Side-chain swaps in a minibinder against a MobA-like protein

The target is a MobA-like NTP transferase domain-containing protein from Clostridium.

Target sequence: MSVDGIVLAAGLSSRVGRYKLALDIQGKTVIERCIESMYDICSNVIVVGGHNYNLLQDILKPYAKVKMILNENYLEGMFSSVKKGLYQVKGDKFFLTPADYPLIKKDTYIKMLSTNSDIVIPTYKNIKGHPVLIKRNIINNILSEEYVSLREFINKHGFSTLCIEDQGILLDIDTDQDYIDILNRAKFY

Starting minibinder sequence: SKEELLKKLKERSPDFAKAFEELKAKGVSADKLVDLIADAVENLGDAEIVLNKFEAKFKELAGDKLTDEEFQKYSDILMKALKHHMGSY

All structures and binding outcomes here are computed predictions, not measurements.

Variant 1, p.Asn43Asp + p.Met86Ile, is level with the starting design by the score. Binder position 43, in a loop, hydrogen bonds to target Arg151 through its backbone, which Asp does just as Asn does. In helix 5, the binder's Ile86 takes over the packing of Met86 against the same arginine. The starting design remains the running best.

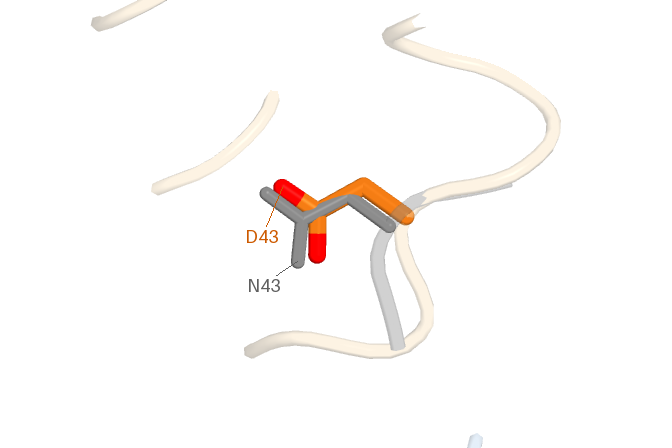
Close-up of p.Asn43Asp, with the old side chain gray and the new one orange; target residues, blue when drawn, are too distant to appear here. Dashes in these pictures mark polar contacts in a single prediction; the text follows the consensus of the predictions, so the two can differ.

Variant 2, p.Met86Ile alone, gives no appreciable predicted change. Flexible methionine and branched isoleucine both rest against target Arg151, suggesting that either hydrophobic shape serves at this spot in helix 5. Met86 stays in the binder.

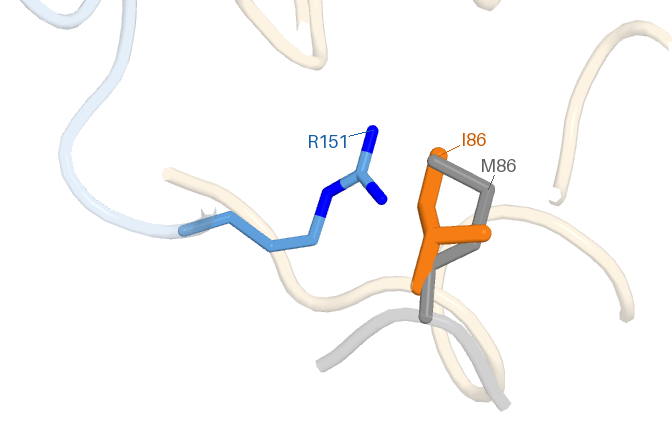
The p.Met86Ile swap beside target Arg151.

Variant 3, p.Glu48Val in helix 4, ties with the running best in silico. The glutamate's hydrogen bond to the backbone of target Met78 gives way to valine packing against that residue, and binder Tyr89 picks up target Ile154. This looks like an even trade of polar for nonpolar contact, and the swap is not kept.

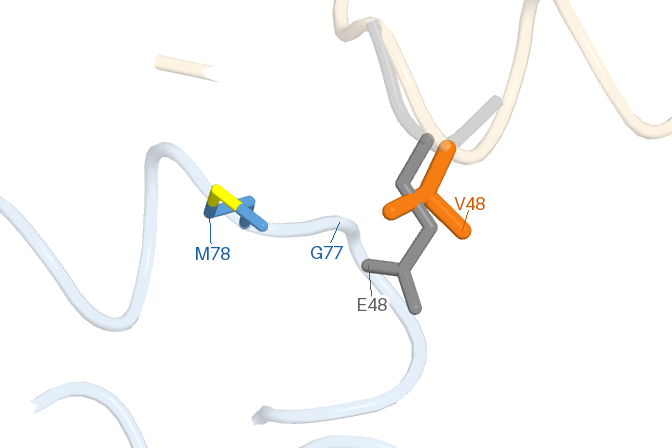
The p.Glu48Val swap with target Gly77 and Met78.

Variant 4, p.Leu44Trp, is a predicted loss. In the binder's loop, Leu44 lies against target Glu152 and makes a backbone hydrogen bond to target Ser149, whereas tryptophan finds no lasting partner. The binder shifts, and its Asn43 and Gly45 lose their backbone bonds to target Arg151. Binder Glu48 settles against target Gly77 and Met78, while binder Lys83 nears the like charge of target Lys20. The indole is probably too bulky for the loop to stay seated, and leucine is retained.

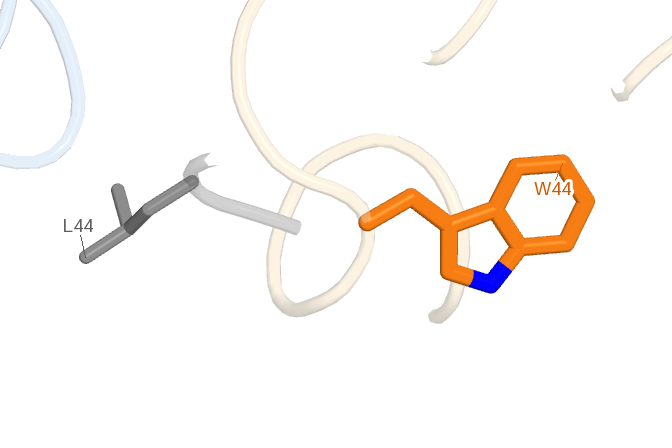
The p.Leu44Trp swap, with the old binder laid onto the new pose and no target residue near enough to draw.

Variant 5, p.Ser75Tyr in helix 5, underperforms in silico. Serine only grazes target Arg15; tyrosine packs against it, and binder Met79 gains contact with target Asp174. These added contacts do not explain the loss, and the swap is dropped.

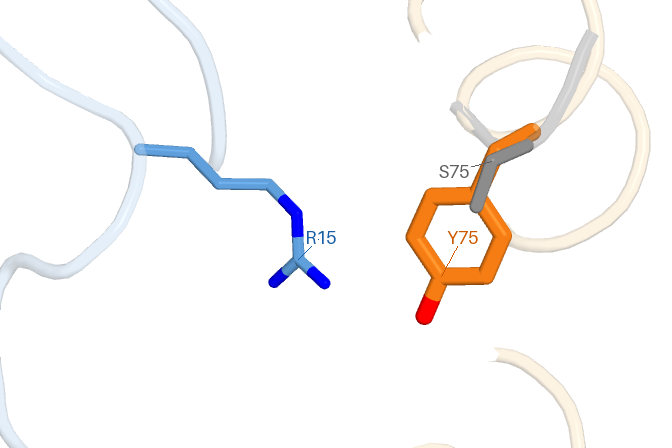
The p.Ser75Tyr swap beside target Arg15.

Variant 6, p.Arg12Trp in helix 1, leaves the prediction essentially unchanged. The binder's arginine leans on target Ile127, while tryptophan holds no consistent contact with the target. That packing therefore seems to contribute little. The running best is still the starting design.

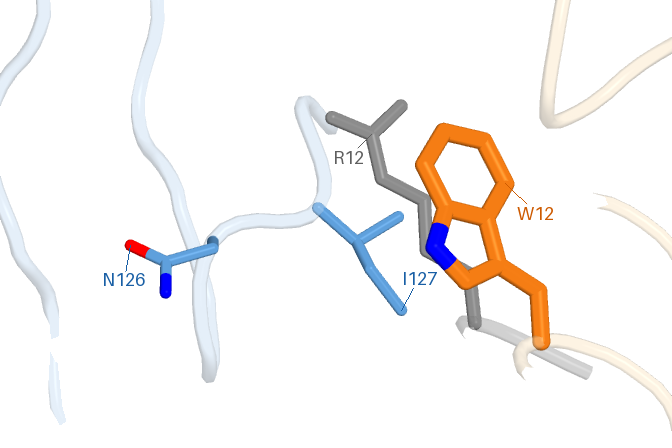
The p.Arg12Trp swap with target Asn126 and Ile127.

Variant 7, p.Ser88Ala in the binder's C-terminal loop, is neither superior nor inferior by the score. Serine brushes target Gly129, His130, Val132 and Arg151, and alanine sits more firmly against His130. The hydroxyl appears dispensable, but removing it brings no clear benefit, so the swap is set aside.

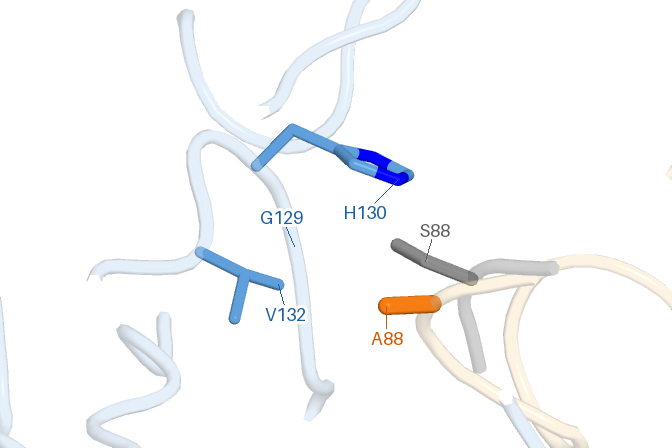
The p.Ser88Ala swap with target Gly129, His130 and Val132.

Variant 8, p.Tyr89Phe at the binder's C terminus, is a predicted gain. Tyrosine sits among target Met78, Leu96, Pro98, His130, Val132 and Leu150, hydrogen bonding to His130 and the Leu96 backbone. Phenylalanine gives up those bonds, keeps the packing and adds target Leu8 and Thr97. Elsewhere, binder Glu48 loses its bond to the target's Met78 backbone. The pocket is mostly hydrophobic, so stripping water from a hydroxyl may cost more than its hydrogen bonds repay. This variant becomes the running best.

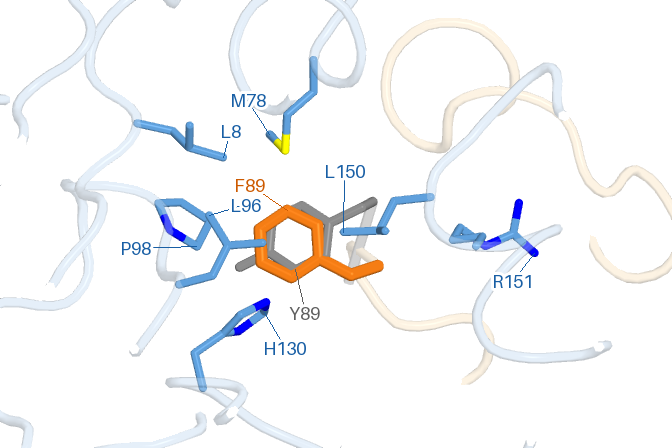
The p.Tyr89Phe swap among target Leu8, Met78, Leu96, Pro98, His130, Leu150 and Arg151.

Variant 9, p.Asp76Asn in helix 5, matches the new running best in silico. The neutral amide loses the aspartate's salt bridge to target Arg15 but still rests on target Thr175. The charge pair apparently adds little, as is common when water competes for both partners. Asp76 stays in the binder.

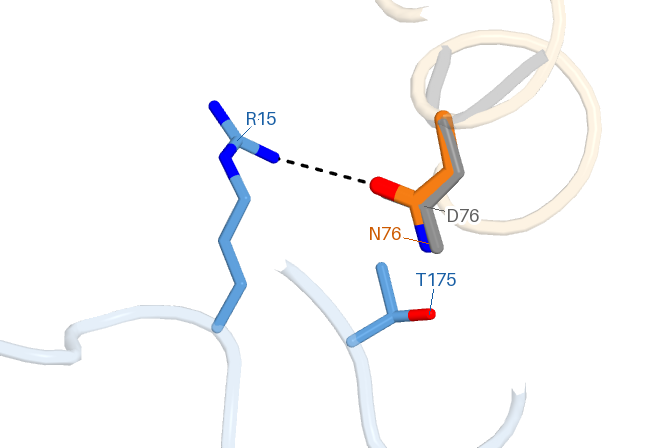
The p.Asp76Asn swap with target Arg15 and Thr175.

Variant 10, p.Asp46Glu, is inferior by the score. The binder's loop aspartate fits against target Gly77 and Met78 and hydrogen bonds to the backbone of target Met78 and Phe79. Glutamate instead packs and bonds with target Leu12 and Leu75. In helix 5, binder Asp76 loses target Arg15 and Thr175, and binder Lys80 loses its salt bridge to target Asp174. With charge unchanged, the likely cause is reach: an extra methylene moves the carboxylate out of register with the backbone it was holding. The swap is discarded.

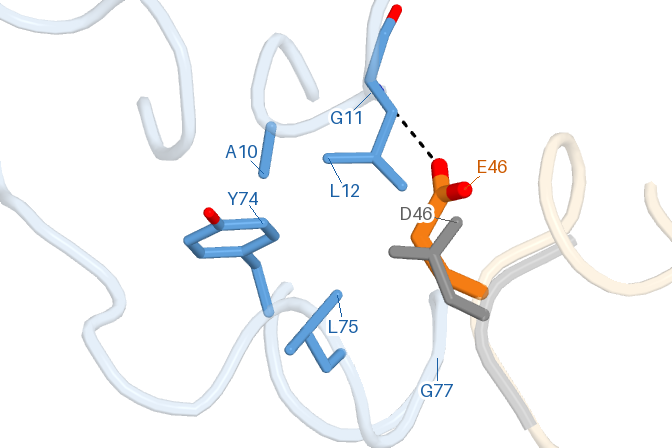
The p.Asp46Glu swap, with the old binder laid onto the new pose, near target Ala10, Gly11, Leu12, Tyr74, Leu75 and Gly77.

Variant 11, p.Ser88Pro, outperforms the running best in silico. Where serine makes only glancing contacts from the C-terminal loop, proline nestles against target Ile121, Lys128, His130 and Val132. The gain comes even though binder Lys80 loses its salt bridge to target Asp174 and binder Phe89 loses target Thr97. The compact ring plausibly fills space that serine and alanine leave open, and may also stiffen the backbone leading into the pocket. Pro88 is carried forward with Phe89.

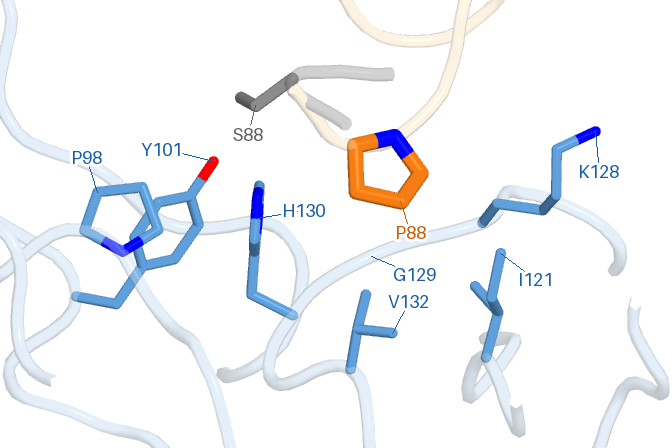
The p.Ser88Pro swap among target Pro98, Tyr101, Ile121, Lys128, Gly129, His130 and Val132.

Variant 12, p.Pro88Tyr, brings a large predicted loss. Tyrosine gives up proline's packing against target Ile121, Lys128, His130 and Val132, lying instead against target Met78 and Arg151 with a backbone hydrogen bond to His130. Binder His84 also loses target Ile127. Renewed polar contacts, from binder Glu48 to target Met78 and from binder Lys80 to target Asp172 and Asp174, do not compensate. The aromatic ring seems too large for proline's niche, and the backbone restraint is gone as well. Proline stays.

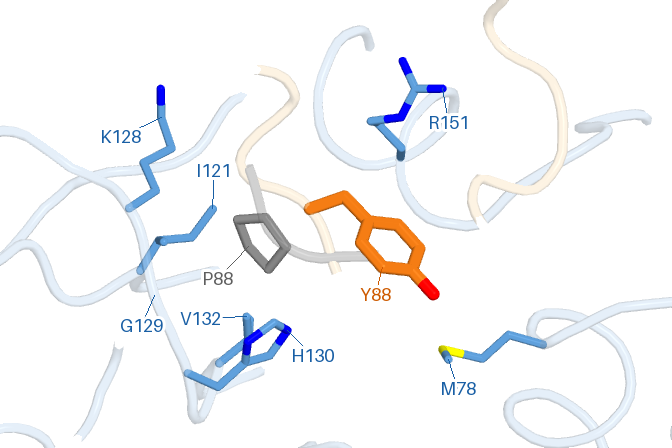
The p.Pro88Tyr swap among target Met78, Ile121, Lys128, Gly129, His130, Val132 and Arg151.

Variant 13, p.Gly45Ala + p.Met79Arg, is superior by the score. In the binder's loop, Ala45 keeps glycine's backbone hydrogen bond to target Arg151. In helix 5, binder Arg79 packs against target Arg15 as methionine does, now bringing like charges together, and adds a salt bridge to target Asp174. Binder Lys83 loses its own bridge to that aspartate, while binder Phe89 gains a backbone bond to target Arg151. Alanine may steady the loop and arginine may suit the acidic patch, but their contributions cannot be separated. Both swaps enter the running best.

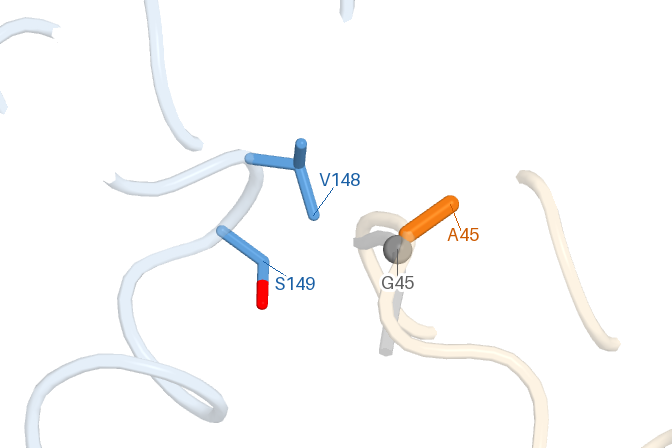
The p.Gly45Ala swap with target Val148 and Ser149.

Variant 14, p.Asp76His, yields neither a predicted gain nor a loss. In the running best, this helix 5 aspartate contacts only target Thr175. Histidine keeps that contact and hydrogen bonds to target Asp178, and binder Lys80 gains a salt bridge to target Asp172. The extra polar contacts may only offset the cost of displacing water. The swap is not adopted.

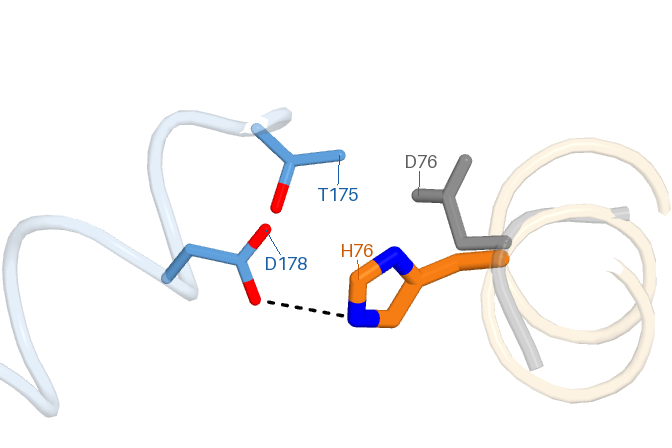
The p.Asp76His swap with target Thr175 and Asp178.

Variant 15, p.Val50Ala + p.Asp76Asn, is on a par with the running best by the score. Shortening binder Val50, in helix 4, removes a faint contact with target Arg151. Binder Asn76 only skims target Thr175, and binder His84 loses a hydrogen bond to the backbone of target Leu170. The pair is tolerated but not carried forward.

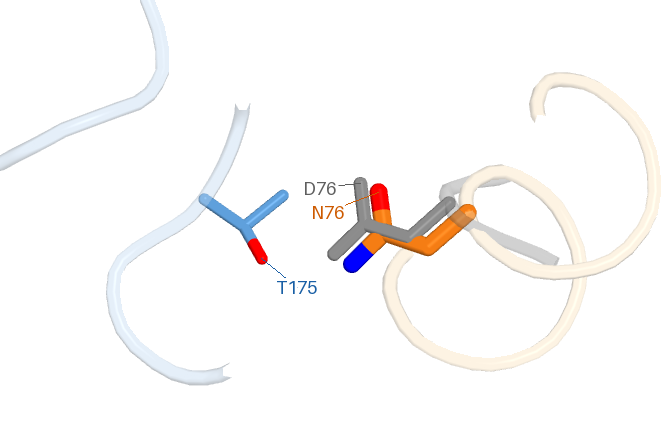
The p.Asp76Asn swap beside target Thr175.

Variant 16, p.Asp76Asn alone, also comes out even in silico. Contact with target Thr175 again loosens, and binder His84 again loses its bond to target Leu170. Those changes therefore do not require the swap at binder position 50, which itself appears close to neutral. The running best is unchanged.

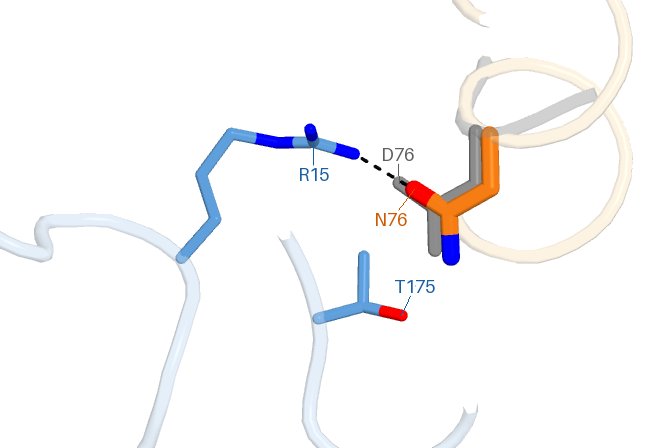
The p.Asp76Asn swap shown with target Arg15 and Thr175.

The overall best is variant 13, which differs from the start by p.Gly45Ala + p.Met79Arg + p.Ser88Pro + p.Tyr89Phe. It is far superior to the starting design by the score, and its interface is predicted with confidence.

Final minibinder sequence: SKEELLKKLKERSPDFAKAFEELKAKGVSADKLVDLIADAVENLADAEIVLNKFEAKFKELAGDKLTDEEFQKYSDILRKALKHHMGPF

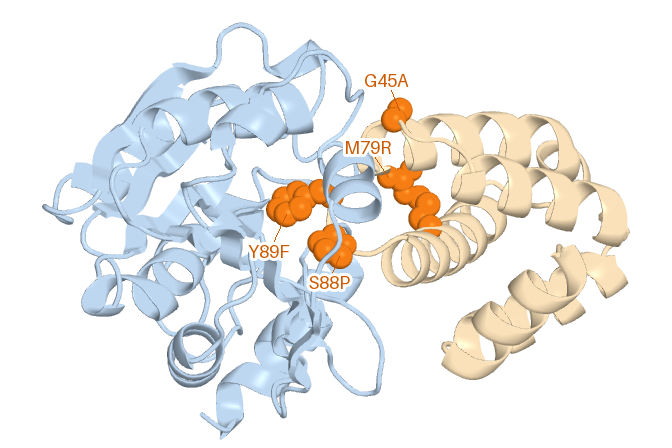
The whole final complex, with the target pale blue, the binder pale orange and the side chains that differ from the start as orange spheres.

Against this target, the predictions favor a nonpolar anchor at the binder's C terminus. At position 89, phenylalanine is preferred to tyrosine in the pocket lined by target Leu8, Met78, Leu96, Pro98, His130, Val132 and Leu150. At binder position 88, compact, rigid proline does best; serine and alanine do less well, and tyrosine is strongly disfavored.

They also favor a closely seated loop at binder positions 43 to 46, whose backbone bonds to target Ser149 and Arg151. That means leucine rather than bulky tryptophan at binder position 44, and short aspartate rather than glutamate at 46 to hold the target's Met78 and Phe79 backbone. Binder Ala45 and Arg79 are supported as a pair, with Arg79, Lys80 and Lys83 presenting positive charges to target Asp174, Asp178 and Asp172, respectively.

Binder positions 12, 43, 48, 50, 76 and 86 accept the swaps tried without improving, while tyrosine at 75 is best avoided. Added contacts alone do not ensure a predicted gain: the predictions favor side chains whose size and polarity fit the target's pocket and leave the binder's loop in place.